# Side-chain substitutions in a nanobody directed at a guanylate cyclase domain-containing protein

Target, a guanylate cyclase domain-containing protein from Methylobacteriaceae (possibly a single domain of it): MAALSAAADEPIPMVKKQALVWFSDVAGFSALSEQLDADGVGDVLRRVIGPQVDEIEAAGGQIDKYMGDGVMAFWLCPGDARLARAVADATGAAERAVARVNEIARREALQIGIRIGLHAGEVAVGDFGGGQRIAFTLVGQVVNAAARYEQYKPKPGARDGAIRLSDTVYGHLPRERRAGFNQDPVAFVDKHDRPFTAYLSHV

Starting nanobody (VHH): DVQLVESGGGLVQPGGSLRLSCAASESLSSLGAMAWYRQGPGEQRELVAVIFSNGGTNYADSVKGRFTISRDNAKNMVYLLMSNLRPEDTAVYYCNRYLREPWGQGTQVTVSS

Here is the predicted structure of the unmutated complex.
Amino acid sequence: MAALSAAADEPIPMVKKQALVWFSDVAGFSALSEQLDADGVGDVLRRVIGPQVDEIEAAGGQIDKYMGDGVMAFWLCPGDARLARAVADATGAAERAVARVNEIARREALQIGIRIGLHAGEVAVGDFGGGQRIAFTLVGQVVNAAARYEQYKPKPGARDGAIRLSDTVYGHLPRERRAGFNQDPVAFVDKHDRPFTAYLSHV
Amino acid sequence: DVQLVESGGGLVQPGGSLRLSCAASESLSSLGAMAWYRQGPGEQRELVAVIFSNGGTNYADSVKGRFTISRDNAKNMVYLLMSNLRPEDTAVYYCNRYLREPWGQGTQVTVSS
Repeated sequence: MAALSAAADEPIPMVKKQALVWFSDVAGFSALSEQLDADGVGDVLRRVIGPQVDEIEAAGGQIDKYMGDGVMAFWLCPGDARLARAVADATGAAERAVARVNEIARREALQIGIRIGLHAGEVAVGDFGGGQRIAFTLVGQVVNAAARYEQYKPKPGARDGAIRLSDTVYGHLPRERRAGFNQDPVAFVDKHDRPFTAYLSHV
Repeated sequence: DVQLVESGGGLVQPGGSLRLSCAASESLSSLGAMAWYRQGPGEQRELVAVIFSNGGTNYADSVKGRFTISRDNAKNMVYLLMSNLRPEDTAVYYCNRYLREPWGQGTQVTVSS
């Protein structure tokens, strides 16, 4: 982190690192928010963002930013051993976050659920005196890829899952964790009609 | 501060009906979404039904098709019409703004033969 500090007249450099990226949003939030006042919207956000933050941080992840109803977070993971650990930690956090949010939604009759995309790749990271940030402009492809897994919309009757893993992430999933995910990936297209595949959680 | 007073509970046989009422001390339009909650013996408080300012409604799965929430903005009243009551519906029922902790005494509903 000290390597990202800069002299007074120099721009702070962005350092490229390998990371697992968590990108999430809330299915059904726009429709629900139209029915609520500002206090109600805040209450819903607290109920869906809070569990994610808690589980991400407990699993060693770092929050990068909030995006309305969504969360972006990351785990630094140089090399295959660190990537495998990050995958185990992040998928565990995701499963617990989904379970917590689903229970809240059931209890409050909220027509919502969280969708979480997990992807690993190169990101740009800047540190301005105490934390790490992901710069969208330098690693937009990695962030866009993570968002695509979160944005998957199944056809009627097709399988769905709250947690969507890229091939890279699924391939590093510990064997004992694979029971929570379908072995057969789903194929879909993003908003630009490019083909993608994702491995879906059973939840 | 808003006062919310629940009434209409009582003892009823299985299959029976009751209508609960919630009187608000101020305009329902300023309160936004309103809800009924219940707490059975030894259970956590749970949502029963919610009605939004635009008239939209949602229900807990356990009561769908049997209960109807409604509001009367002119009278500042929220209602819960309960039909085909079951012993599992026995609880204290509370009214409040949606997603807020209930504050009132509630009204007891007991479904027993």

The site comprised the target's helical residues Gln35, Asp39, Gly40, Asp43, Val44, Arg47, Arg107 and Glu108, together with the loop residues Leu36, Asp37, Ala109 and Leu110. It therefore mixed acidic side chains with small nonpolar patches. All structures and changes in binding described here were computed, not measured. Residues are numbered sequentially along each chain, without an antibody numbering scheme.

In the starting model, the binder's CDR3 (Arg97, Tyr98, Leu99 and Arg100) reached across the site, with its arginines paired to target aspartates. In CDR2, Phe52 lay against the target's Gln35 and Leu36, and Asn58 hydrogen-bonded to the backbone of Ala109. The framework residues Tyr37 and Leu47 met the target around Glu108. Each trial modified the best design so far, called the baseline, and was compared with it.

## The CDRs along the target's Gln35–Asp43 stretch

In trial 1, Phe52Gly in CDR2 was predicted to be harmful. The phenyl ring had rested on the target's Gln35 and Leu36, and the glycine variant could not be placed on the target with confidence. Glycine has no side chain to cover these residues and also loosens the backbone, either of which could have contributed. The starting design remained the baseline.

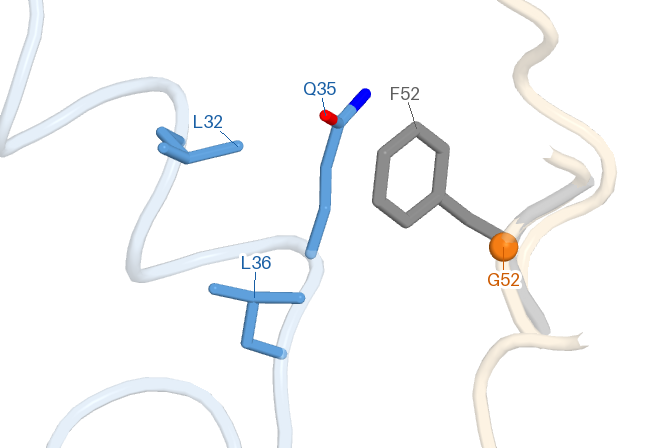
Phe52Gly laid onto the earlier design's pose beside the target's Leu32, Gln35 and Leu36, with the old side chain in gray, the new one in orange and target residues in blue. Each close-up shows one of several predicted models, with close polar atoms joined by dashes; only those that persist from model to model count as bonds in the text.

In trial 2, Ala33Gln in CDR1 gave a predicted gain. Alanine had only grazed the target's Leu36, whereas glutamine packed against it and hydrogen-bonded to both the backbone and the side chain of Asp37. Glutamine seemed well suited to this spot, offering methylene groups to the leucine and an amide to the polar groups beside it.

CDR3 adjusted as well. The binder's Arg97 moved its salt bridge from the target's Asp37 to Asp39, while Arg100 lost its own to Asp39. Tyr98 exchanged packing on the target's Leu36 for packing on Glu108, and Leu99 reached the target's Val44. Gln33 was carried forward.

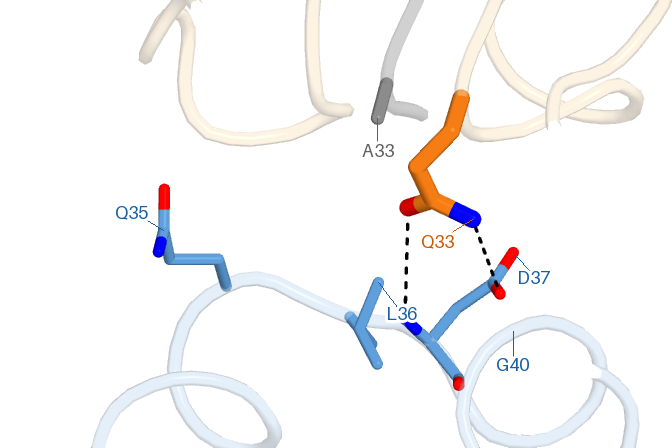
Ala33Gln with the target's Gln35, Leu36, Asp37 and Gly40.

Trial 3 combined Arg97Gly and Tyr98Ala in CDR3 and scored far below the baseline. Arg97 had supplied a salt bridge to the target's Asp39. Tyr98 had packed on Glu108 and Leu110 and hydrogen-bonded to the Glu108 backbone. With both side chains cut back, no reliable binding geometry emerged. Charge pairing and aromatic packing were removed together, so their separate importance was unknown. Neither substitution was kept.

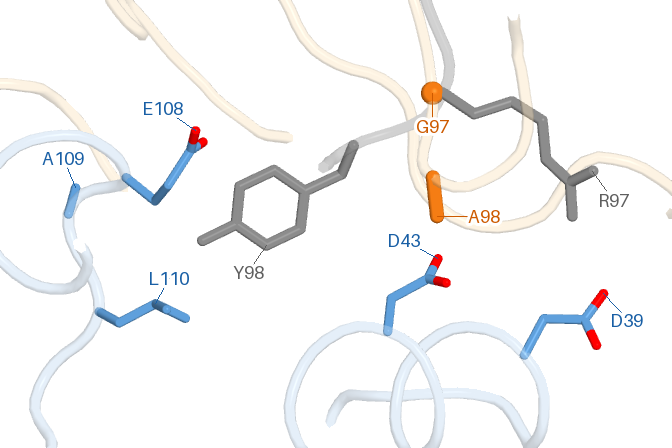
Arg97Gly and Tyr98Ala laid onto the earlier design's pose, with the target's Asp39, Asp43, Glu108, Ala109 and Leu110.

In trial 4, Gln33Arg in CDR1 and Ser53Asn in CDR2 together produced a large predicted loss. Gln33 had engaged the target's Leu36 and Asp37, while Ser53 had only brushed Gln35 and Asp37. The variant had no dependable pose. Arginine might seem a natural partner for Asp37, but its longer side chain may not have fitted where the glutamine amide did. The effect could not be separated from that of Asn53, and both were discarded.

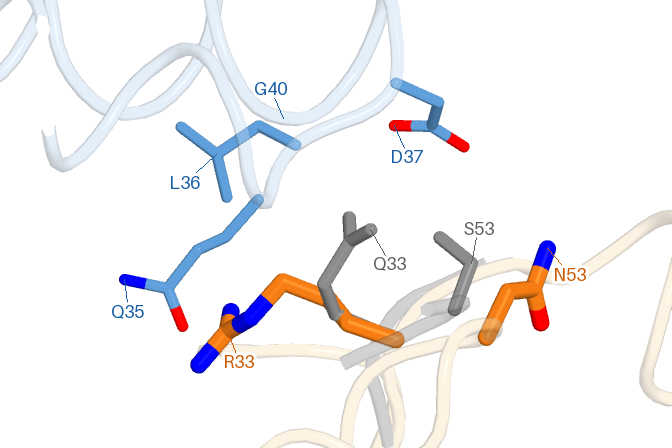
Gln33Arg and Ser53Asn laid onto the earlier design's pose, near the target's Gln35, Leu36, Asp37 and Gly40.

In trial 5, Ser53Leu in CDR2 made the nanobody more likely to bind, by the model. Like serine, leucine made only marginal contact with the target's Gln35 and Asp37, so the contacts did not explain the improvement. Leu53 joined Gln33 in the baseline.

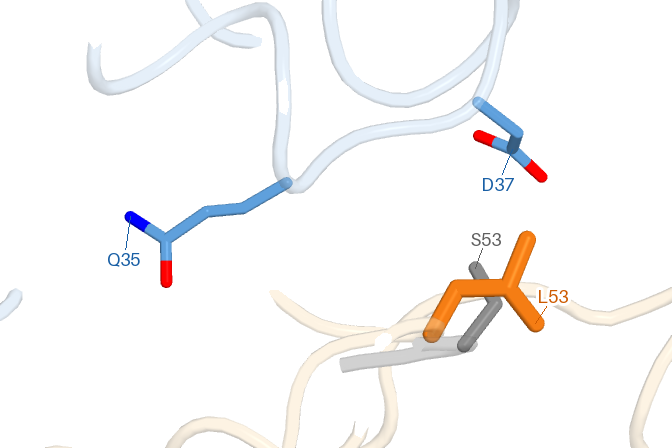
Ser53Leu next to the target's Gln35 and Asp37.

Trial 6 paired Leu31Asn in CDR1 with Arg100Leu in CDR3 and was predicted to be very harmful. Position 31 lay at the fringe of the target's Asp37 both before and after. Arg100 had packed against the target's Asp43 and formed a salt bridge with it, whereas leucine scarcely reached that residue. The substitution also removed a close approach to the like-charged Arg46 of the target, but any relief was evidently insufficient. The lost salt bridge was a plausible cause, although Asn31 could also have disturbed CDR1. The baseline was unchanged.

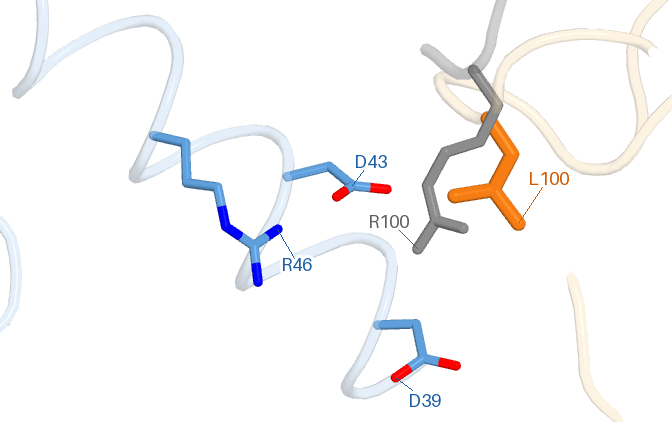
Arg100Leu with the target's Asp39, Asp43 and Arg46.

In trial 7, Phe52Tyr in CDR2 was predicted to be harmless, scoring about level with the baseline. Phenylalanine had packed on the target's Leu32, Gln35 and Leu36. Tyrosine retained Gln35 and Leu36 but not Leu32, and its hydroxyl added no hydrogen bond to the target. Keeping the aromatic ring appeared to be enough. With no advantage shown, Phe52 stayed in place.

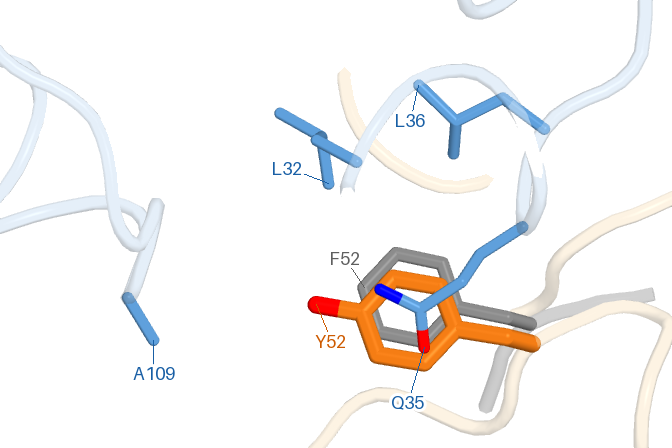
Phe52Tyr among the target's Leu32, Gln35, Leu36 and Ala109.

## CDR3 against the target's Asp43, Val44, Arg47 and Glu108

In trial 8, Leu99Gly scored far below the baseline. Leucine had packed against the target's Asp43, Val44, Arg47 and Glu108, and its backbone had hydrogen-bonded to Arg47. Although most of these neighbours are charged, their side chains contain nonpolar carbon against which a leucine can rest. The glycine variant yielded no trustworthy complex, presumably because this packing was gone and the loop was more flexible. It was not retained.

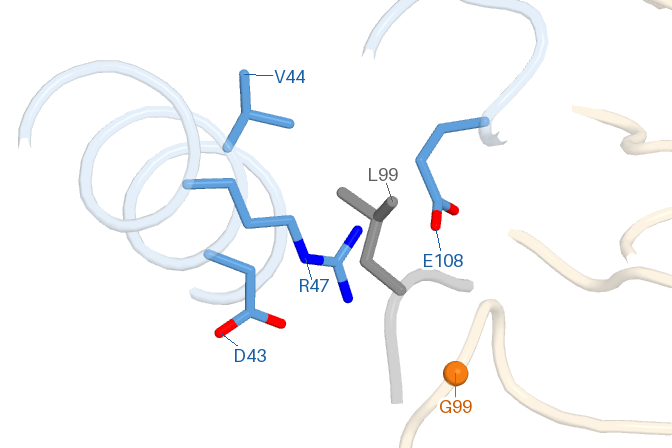
Leu99Gly with the target's Asp43, Val44, Arg47 and Glu108.

In trial 9, Leu99Tyr also gave a large predicted loss and was set aside. The model again failed to settle on a pose, so no new contacts could be assigned. Ample side-chain bulk was thus no replacement for leucine. A long, flat, rigid ring probably fitted poorly in the space between the target's Val44 and Glu108.

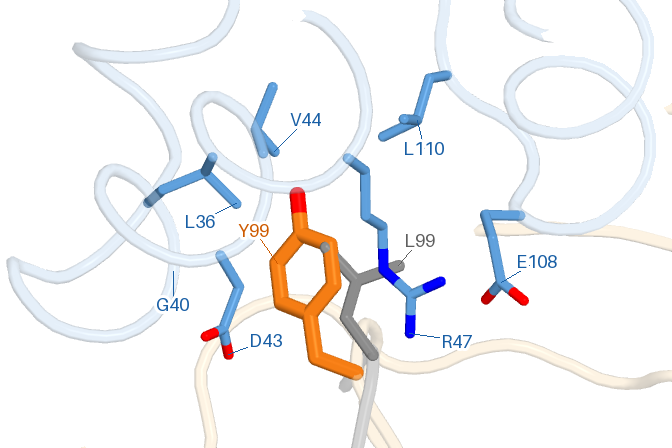
Leu99Tyr with nearby target residues, including Asp43, Val44, Arg47, Glu108 and Leu110.

In trial 10, Leu99Arg left the nanobody much less likely to bind, by the model. Arginine packed on the target's Glu108 and formed a salt bridge with it, but brought its positive charge close to the target's Arg47. The packing on Asp43, Val44 and Arg47 disappeared, as did the backbone hydrogen bond.

Elsewhere, the binder's Tyr37 lost its hydrogen bond to Glu108, and its Leu47 came away from Glu108 and Ala109. New packing by the binder's Leu53, Asn58 and Arg100, on Gln35, Ala109 and Asp39 respectively, did not compensate. The added salt bridge apparently cost more than it supplied, and Leu99 was kept.

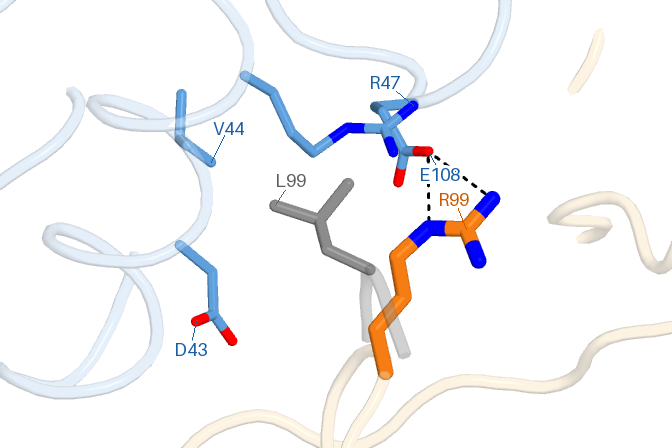
Leu99Arg with the target's Asp43, Val44, Arg47 and Glu108.

## CDR1, CDR2 and the neighbouring CDR3 contacts

In trial 11, Phe52Ile in CDR2 was predicted to be strongly harmful. The ring had covered the target's Leu32, Gln35 and Leu36, and with isoleucine the placement of the nanobody became uncertain. Isoleucine is hydrophobic, but it is shorter and branches close to the backbone. Taken with the glycine and tyrosine variants, this suggested that the position needed the reach and flat face of an aromatic ring. The substitution was dropped.

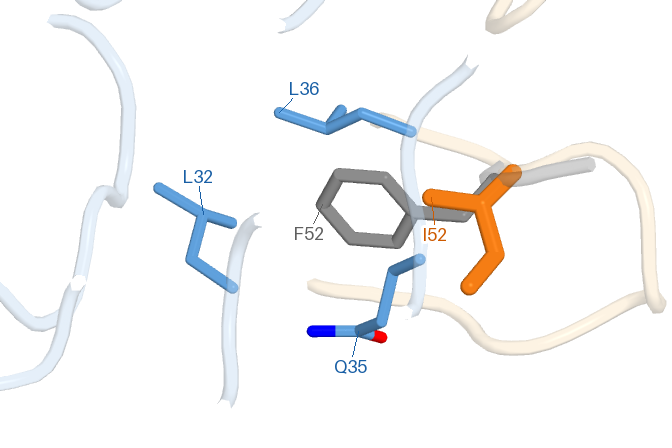
Phe52Ile laid onto the earlier design's pose, facing the target's Leu32, Gln35 and Leu36.

Trial 12 introduced Leu31Ser in CDR1 and Leu99Val in CDR3, for a large predicted loss. Serine gave up the faint contact that Leu31 had made with the target's Asp37. Valine preserved the packing on Asp43, Val44 and Glu108 and the backbone hydrogen bond to Arg47, but no longer packed on Arg47. The binder's Arg97 also lost its salt bridge to Asp39, and Arg100 its packing on Asp43.

In the framework, Tyr37 gained packing on the target's Glu108, and Leu47 gained a backbone hydrogen bond with the target's Arg107. The shorter valine may have shifted the seating of CDR3, but a contribution from Ser31 could not be excluded. Neither was carried forward.

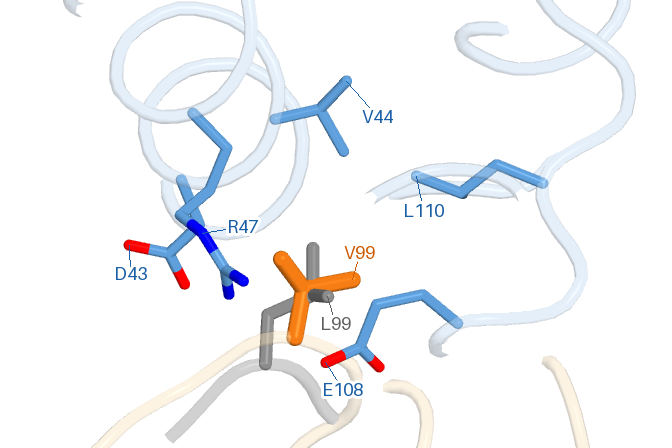
Leu99Val with the target's Asp43, Val44, Arg47, Glu108 and Leu110.

In trial 13, Asn54Leu in CDR2 scored well below the baseline, a large loss. Asparagine had packed on the target's Gln35, whereas leucine only skimmed Glu34. Farther away, the binder's Leu99 lost contact with the target's Val44. These changes were modest for such an outcome. Asparagine often stabilizes tight turns, so an altered CDR2 conformation was one possible explanation. Asn54 was retained.

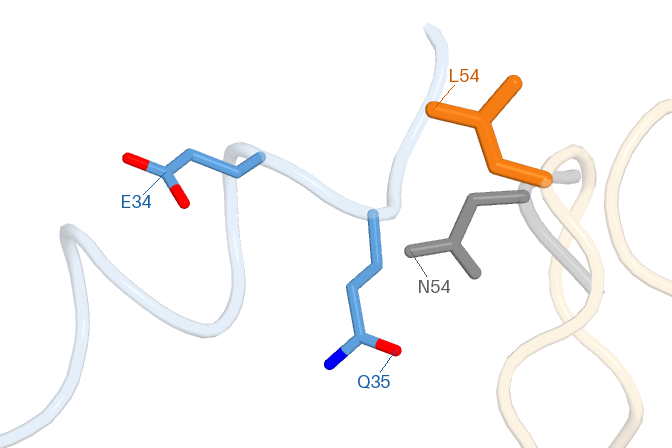
Asn54Leu beside the target's Glu34 and Gln35.

In trial 14, Gln33Met in CDR1 was predicted to be very harmful, and the complex could no longer be modelled with confidence. Methionine is close to glutamine in size and could in principle pack on the target's Leu36, but it cannot donate hydrogen bonds to Asp37. Because this substitution was made alone, it supported the inference that the amide of Gln33 mattered, beyond simply filling space. The baseline kept glutamine.

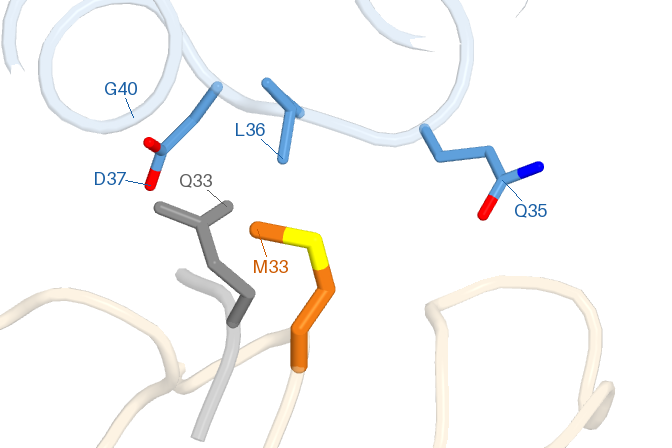
Gln33Met with the target's Gln35, Leu36, Asp37 and Gly40.

Trial 15 combined Phe52Tyr and Asn58Tyr in CDR2 and was predicted to be helpful. Tyr52 again packed on the target's Gln35 and Leu36 without Leu32. At position 58, a hydrogen bond to the backbone of the target's Ala109 gave way to packing on that residue, whose small nonpolar side chain can accommodate a ring. The binder's Leu47 lost its contact with Ala109, while Tyr98 regained the target's Leu36.

Phe52Tyr alone had been neutral on the same baseline, which pointed to Tyr58 as the source of the gain, either by itself or in concert with Tyr52. Both substitutions were kept.

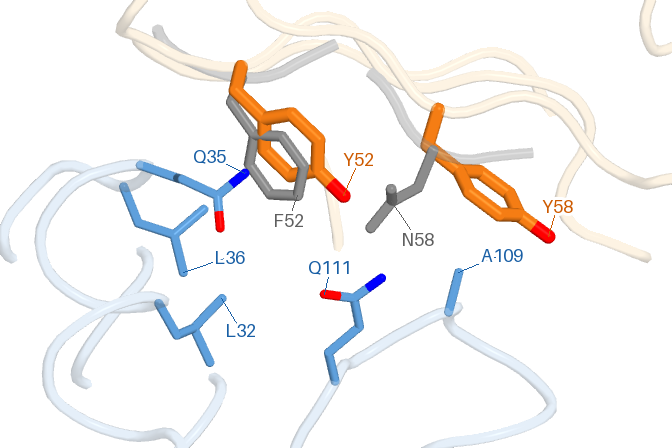
Phe52Tyr and Asn58Tyr with the target's Leu32, Gln35, Leu36, Ala109 and Gln111.

## The complete interface

The best design overall carried Ala33Gln, Phe52Tyr, Ser53Leu and Asn58Tyr: DVQLVESGGGLVQPGGSLRLSCAASESLSSLGQMAWYRQGPGEQRELVAVIYLNGGTYYADSVKGRFTISRDNAKNMVYLLMSNLRPEDTAVYYCNRYLREPWGQGTQVTVSS

It scored far above the starting nanobody, although its predicted interface was only moderately confident. In this model, the binder's Leu53 packed on the target's Gln35, Leu36 and Asp37 and formed a backbone-to-backbone hydrogen bond with Gln35. The CDR3 sequence was unchanged, and both of its arginines paired with the target's Asp39.

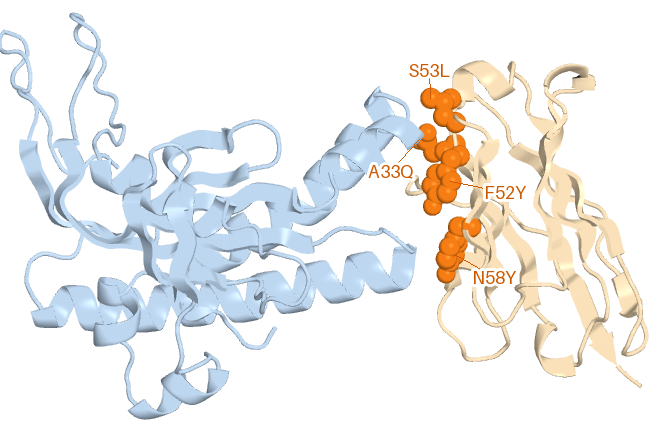
The whole final complex, with the target in pale blue, the binder in pale orange and the side chains that differ from the start as orange spheres.

## What the target wants from a binder

Around the target's Gln35, Leu36 and Asp37, the predictions favored close packing combined with specific hydrogen bonds. This meant glutamine at binder position 33, an aromatic ring at 52, leucine over serine at 53 and asparagine over leucine at 54. Against the target's Ala109, they favored tyrosine at 58, tested only alongside Tyr52.

In CDR3, the predictions favored leucine at 99, fitted among the target's Asp43, Val44, Arg47 and Glu108. They also supported keeping Arg97 and Arg100 opposite Asp39 and Asp43, and Tyr98 against Glu108 and Leu110, although these residues were only changed in double substitutions. The framework's Tyr37 and Leu47 contacted Glu108 but were never varied.

The predictions argued against glycine or isoleucine at 52, methionine at 33, and glycine, tyrosine or arginine at 99. Arginine at 33, valine at 99 and polar replacements of Leu31 were disfavored with less certainty, as each came with another substitution. Despite the acidity of the site, adding positive charge brought no predicted benefit in the variants tried, and beside the target's Arg47 it was best avoided.